Scientist: The target is a histidine phosphatase family protein from Sarcina, or possibly one domain of it: MKLYIIRHGNTYCNEKKLYCGREDVCLSEGGILNLRDLKEKFYYPLSEVYFTSGAKRANETLKILFNNVHFESIKDFWEYDFGDFELKSYEELRRNDKYIKWILDEDGRISCPNGESRIDFNNRVKERFIKFLNDLQERNVENVCLVTHGGVIVSILSEFLNEKNSSFYDLQPSCGQGYELEISFYEENVEVSIKNKIPMKR

The starting binder is a nanobody: EVQLQASGGGLVQAGGSLRLSCAASRSLSRFIELGWYRQAPGKQRELVASITAAGFKYYPDSVKGRFAISRDNAENTVYLQMNSLKPEDTAVYYCNTAKSVEKQFWGQGTQVTVSS

Co-folded model of the target and the binder:
Amino acid sequence: MKLYIIRHGNTYCNEKKLYCGREDVCLSEGGILNLRDLKEKFYYPLSEVYFTSGAKRANETLKILFNNVHFESIKDFWEYDFGDFELKSYEELRRNDKYIKWILDEDGRISCPNGESRIDFNNRVKERFIKFLNDLQERNVENVCLVTHGGVIVSILSEFLNEKNSSFYDLQPSCGQGYELEISFYEENVEVSIKNKIPMKR
Amino acid sequence: EVQLQASGGGLVQAGGSLRLSCAASRSLSRFIELGWYRQAPGKQRELVASITAAGFKYYPDSVKGRFAISRDNAENTVYLQMNSLKPEDTAVYYCNTAKSVEKQFWGQGTQVTVSS
């Protein structure tokens, strides 16, 4: 099974370097133009079935890249819930003791106030990803596209990559970009490998 | 306490490139922000690049598009790639790490000299 996993296009939050997960913001004008430019200059492979997280920015990205193709939404692939840190910049947060404790927590057990911990986020993404792949395998789907968020992509790759590629210092793709993943079902386990970056050169 | 060792400075002609490295004695995950600063003679120390724990990168307009900060958490190293160097970039360059605004650590400086 091939999975094309794509990070949504730029929003004003990305442009202003604001934390944004739960907040359901649209693509910025620049984000829309950037996606159209990428689609014109490069190649996004077609799929049998299409999914998003259900966020406006993910839905808009999919519609732009794939000409309003029909898609299903999966809420558990929504971005990290930053709680009280939503729509705030690093400059606004760097003196906040709760922020410092959360960002420096190596175990990932500390929640953003009124948000998620890294452990809770990673667990919901992991559990939903396993179910997602099993459902697609039962449907005999060979090619699938998921438009989601940077944190979700990093969470999936950190958990399921069968080879930890040390030359990959930053698994989070740029907005509107992502990976072609090869999915292998091995006994009761799922294995993932990165085959290409998305979009591809023509 | 963390010790920081900066290297990679030197003499380069205008238009050239240099890569500065800063090796930390502790995991980079212990800091909310990592940065590079410079100080020219008779001037105040100024930020030239920073990267937050979340990966947000900041550059002043004087170097934006020419300088790139990066980090390698496995090697506990912060890098500054400097391209299209100008004589105005001549300064002592310092790496910095912060646990908070009030708790920052500085490396020894490395001299960068750009000849015309």

With residues numbered sequentially along each chain, how does it sit?

Colleague: Every structure and outcome here is an unverified prediction, computed rather than measured. The binder's CDR1 lies against the target's helical Y90, I103 and L104. CDR2 touches target Y90, I103 and loop residues K17 and Y19, while CDR3 reaches R94 and R95.

Scientist: What does the first trial, S29H/F56Q, do?

Colleague: Predicted affinity falls sharply. Binder S29, in CDR1, hydrogen-bonds to target E106, and F56, in CDR2, rests against target K17 and Y19. The variant has no reliable placement, and either swap could be responsible.

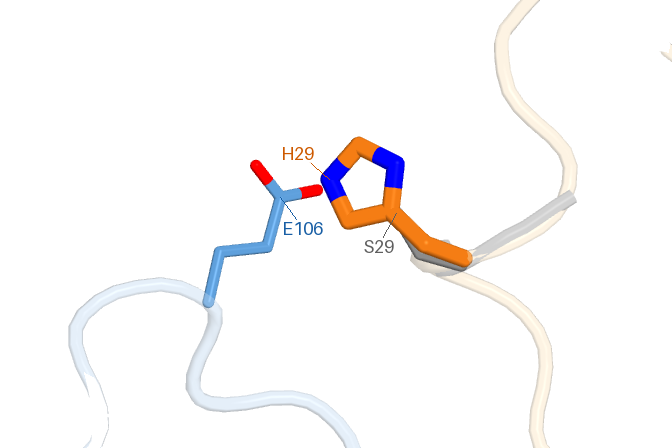
S29H near target E106, overlaid on the earlier pose, with the old side chain gray, the new orange and target residues blue. Only one of the repeated predictions is pictured each time, with dashes for its possible hydrogen bonds; the text goes by what most predictions agree on, which may be fewer bonds.

Scientist: And S100R, in CDR3?

Colleague: It underperforms badly in silico. The binder's serine only grazes target I100. A long, charged arginine may fit poorly there, but its pose is too uncertain to tell.

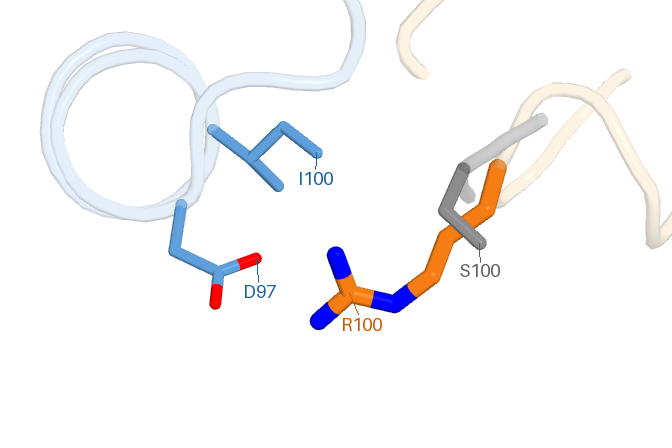
S100R with target D97 and I100.

Scientist: What about S100G?

Colleague: Predicted binding is again much weaker, with no trustworthy pose. Bulk cannot explain both results, nor can the faint contact with target I100. Perhaps serine helps shape the binder's loop.

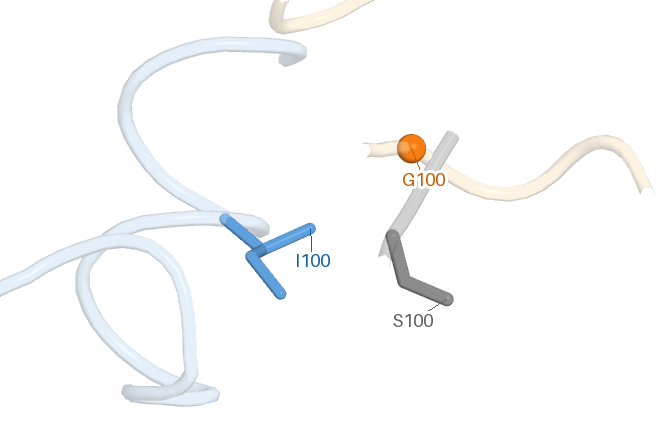
S100G near target I100, overlaid on the earlier pose.

Scientist: How does F56L fare?

Colleague: It is far less likely to bind, by the model, which cannot place it convincingly. Leucine stays hydrophobic, so I infer that the binder's flat ring matters against target K17 and Y19.

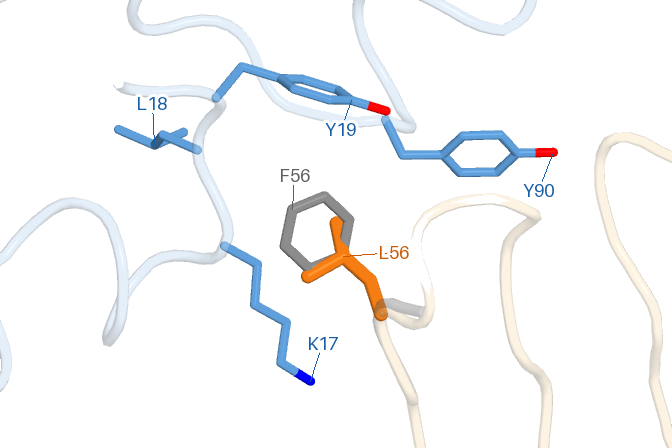
F56L among target K17, L18, Y19 and Y90, overlaid on the earlier pose.

Scientist: Next is A54M/S100G.

Colleague: The pair is computed to be strongly unfavorable, and its docking is uncertain. Binder A54, in CDR2, touches target Y19. Since S100G is very costly alone, this says little about methionine.

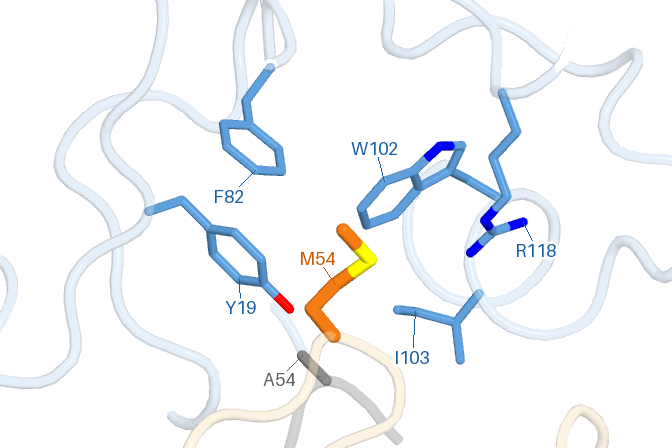
A54M with target Y19, F82, W102, I103 and R118.

Scientist: And A54L/K99Y?

Colleague: Predicted affinity drops steeply. Both side chains grow, at binder A54 beside target Y19 and at CDR3's K99, which brushes target I100 and L104. Without a dependable pose, the cause stays open.

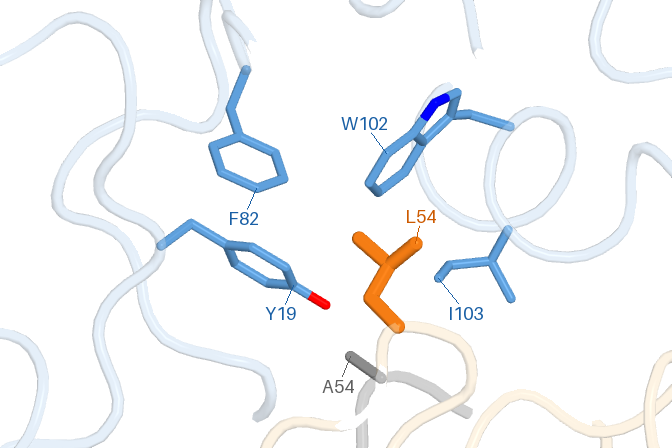
A54L with target Y19, F82, W102 and I103.

Scientist: What comes of R30N/E33K/A53Q?

Colleague: It underperforms heavily in silico, finding no convincing placement. In the incumbent, R30 skims target L104 and E106, E33 hydrogen-bonds to Y90, and A53 touches I103. Lysine cannot accept a hydrogen bond as glutamate can, though any of these swaps might contribute.

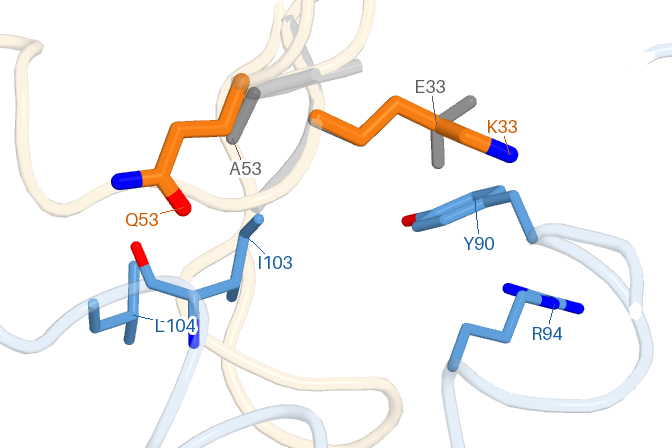
E33K and A53Q near target Y90, R94, I103 and L104, overlaid on the earlier pose.

Scientist: And T52F/A54V, both in CDR2?

Colleague: By the model, binding becomes much less likely. Binder T52 sits against target Y90, and A54 against Y19. Larger side chains might crowd those rings, but the geometry is unresolved.

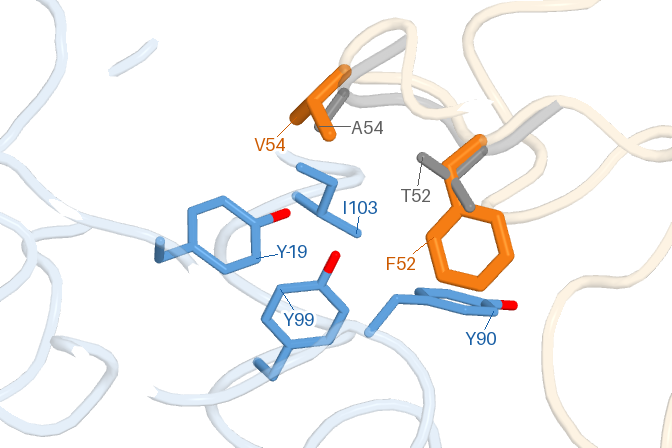
T52F and A54V near target Y19, Y90, Y99 and I103, overlaid on the earlier pose.

Scientist: What about A54F/G55Y/Y58E, in the same loop?

Colleague: It outperforms in silico and becomes the incumbent. Binder F54 keeps alanine's contact with target Y19 and adds F82, W102 and I103, a largely aromatic patch that plausibly suits a ring. Y55 grazes target Y169, where glycine had no steady contact. E58 lies against target K17 as tyrosine did, adding a salt bridge. Elsewhere, binder R30 pairs with target E106 while S29 loses its hydrogen bond there. The swaps share the credit.

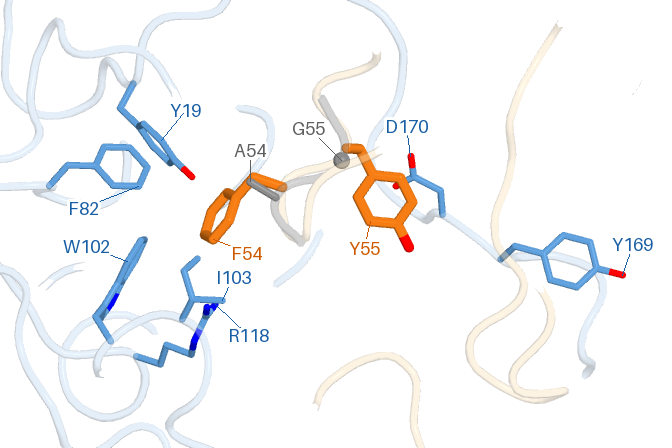
A54F and G55Y with target Y19, F82, W102, I103, Y169 and D170.

Scientist: On that background, what does A53D do?

Colleague: Predicted binding is far weaker, with no settled pose. The binder's alanine touches target I103, and a charge beside that hydrophobic side chain may be costly in this setting.

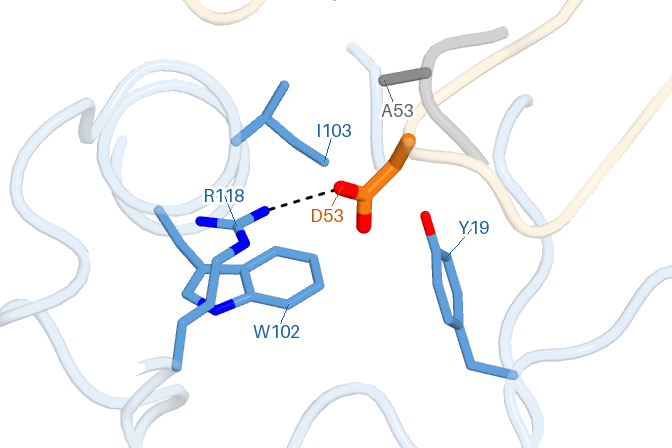
A53D with target Y19, W102, I103 and R118.

Scientist: And S29Q?

Colleague: Predicted affinity rises, so it is carried forward. The binder's serine brushes target L104, and glutamine brushes I103 as well, which hardly explains the gain. The effect may be indirect: binder R30 now lies against target E106, and K57 forms a salt bridge with target D170.

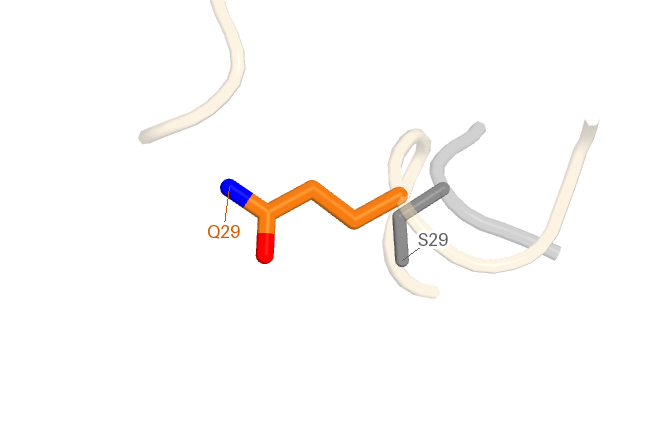
S29Q, with no target residue close enough to draw.

Scientist: How does I32L/A53D/A98L compare?

Colleague: Predicted binding is about unchanged, and the incumbent stays. Binder L32, in CDR1, keeps target Y90 and I103 but trades L104 for Y99 and I100. CDR3's L98 newly grazes Y90. Binder Q29 and R30 gain packing, but R30 nears the like-charged target R118, and the salt bridges from R30 to target E106 and E102 to target R95 disappear. D53 still touches target I103, so aspartate's cost evidently depends on its surroundings.

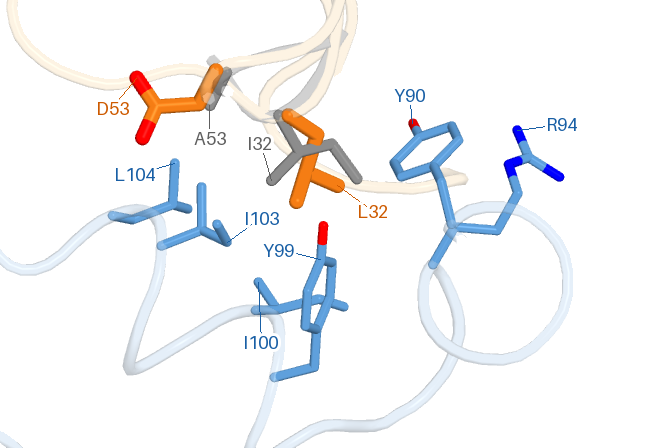
I32L and A53D with target Y90, R94, Y99, I100, I103 and L104.

Scientist: What about L28N/I32L, in CDR1?

Colleague: The pair is computed to be favorable and becomes the incumbent. Binder L32 retains isoleucine's contacts with target Y90, I103 and L104 and adds R94, Y99 and I100. Leucine branches farther from the backbone, which may fit this helical surface better. N28 brushes target E106, where L28 had no steady contact. Binder R30 exchanges its E106 salt bridge for a hydrogen bond to target I103's backbone and packing against L104, and framework R19 meets target Y169. Neither swap is tested alone.

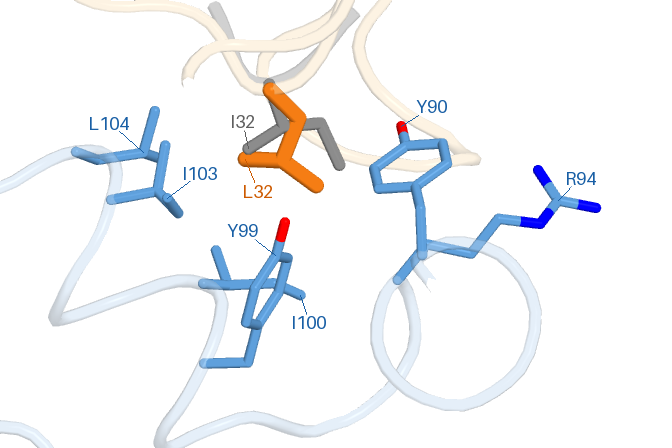
I32L with target Y90, R94, Y99, I100, I103 and L104.

Scientist: And N28Q/E58K/K99M?

Colleague: Predicted affinity holds roughly level, so the incumbent remains. Binder Q28 still grazes target E106, and M99 lies against L104 as lysine does. K58 leaves target K17 for a salt bridge with E91, and that new partner may make up for the old.

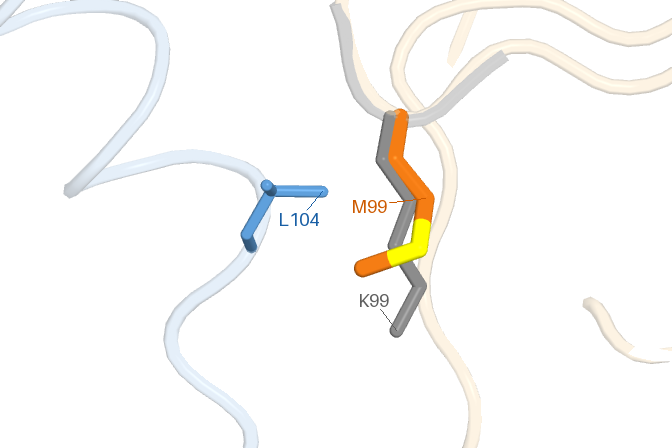
K99M with target L104.

Scientist: What happens with T52P/F56I?

Colleague: It underperforms by a wide margin in silico. Binder P52 still touches target Y90, but I56 keeps only K17, losing phenylalanine's contacts with L18 and Y19. Binder L32 also loses target R94 and L104, and F54 loses I103. The missing ring fits the F56L result, though proline might also distort CDR2.

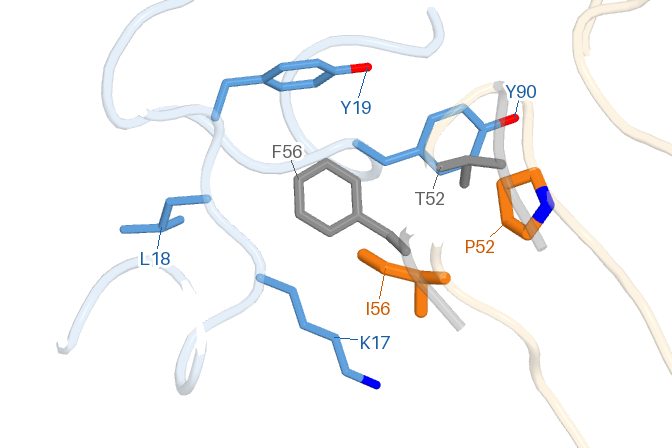
F56I and T52P with target K17, L18, Y19 and Y90.

Scientist: Which design comes out best overall?

Colleague: The one carrying L28N/S29Q/I32L/A54F/G55Y/Y58E. It has a confidently modelled interface and far stronger predicted binding than the start. Its sequence is: EVQLQASGGGLVQAGGSLRLSCAASRSNQRFLELGWYRQAPGKQRELVASITAFYFKEYPDSVKGRFAISRDNAENTVYLQMNSLKPEDTAVYYCNTAKSVEKQFWGQGTQVTVSS

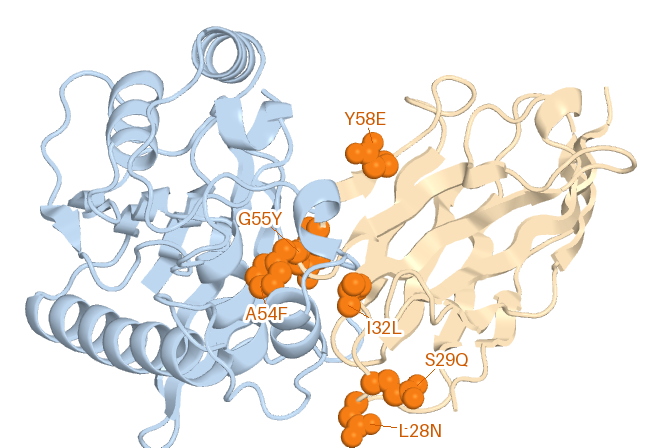
The final complex, target pale blue and binder pale orange, with side chains that differ from the start as orange spheres.

Scientist: So what does this target want from a binder?

Colleague: The predictions favor covering both its helical surface and its aromatic patch. Leucine at binder 32 spans target Y90, Y99, I100, I103 and L104, while phenylalanine at 54 meets Y19, Y80, F82, W102 and I103. Tyrosine at 55 rests on target D170 and Q172. All three arrive alongside other swaps. The clearest single-swap evidence supports phenylalanine at binder 56, against target K17, L18 and Y19, along with serine at 100 and glutamine at 29.

Around these, the favored design has polar partners: binder R30 for target I103's backbone, E33 for Y90, K57 for D170, E58 for K17 and E102 for R95. Binder positions 28, 58 and 99 appear to allow some variation. The predictions argue against losing the ring at 56 or putting arginine or glycine at 100. They suggest caution with aspartate at 53 and, less directly, with replacing E33 or T52.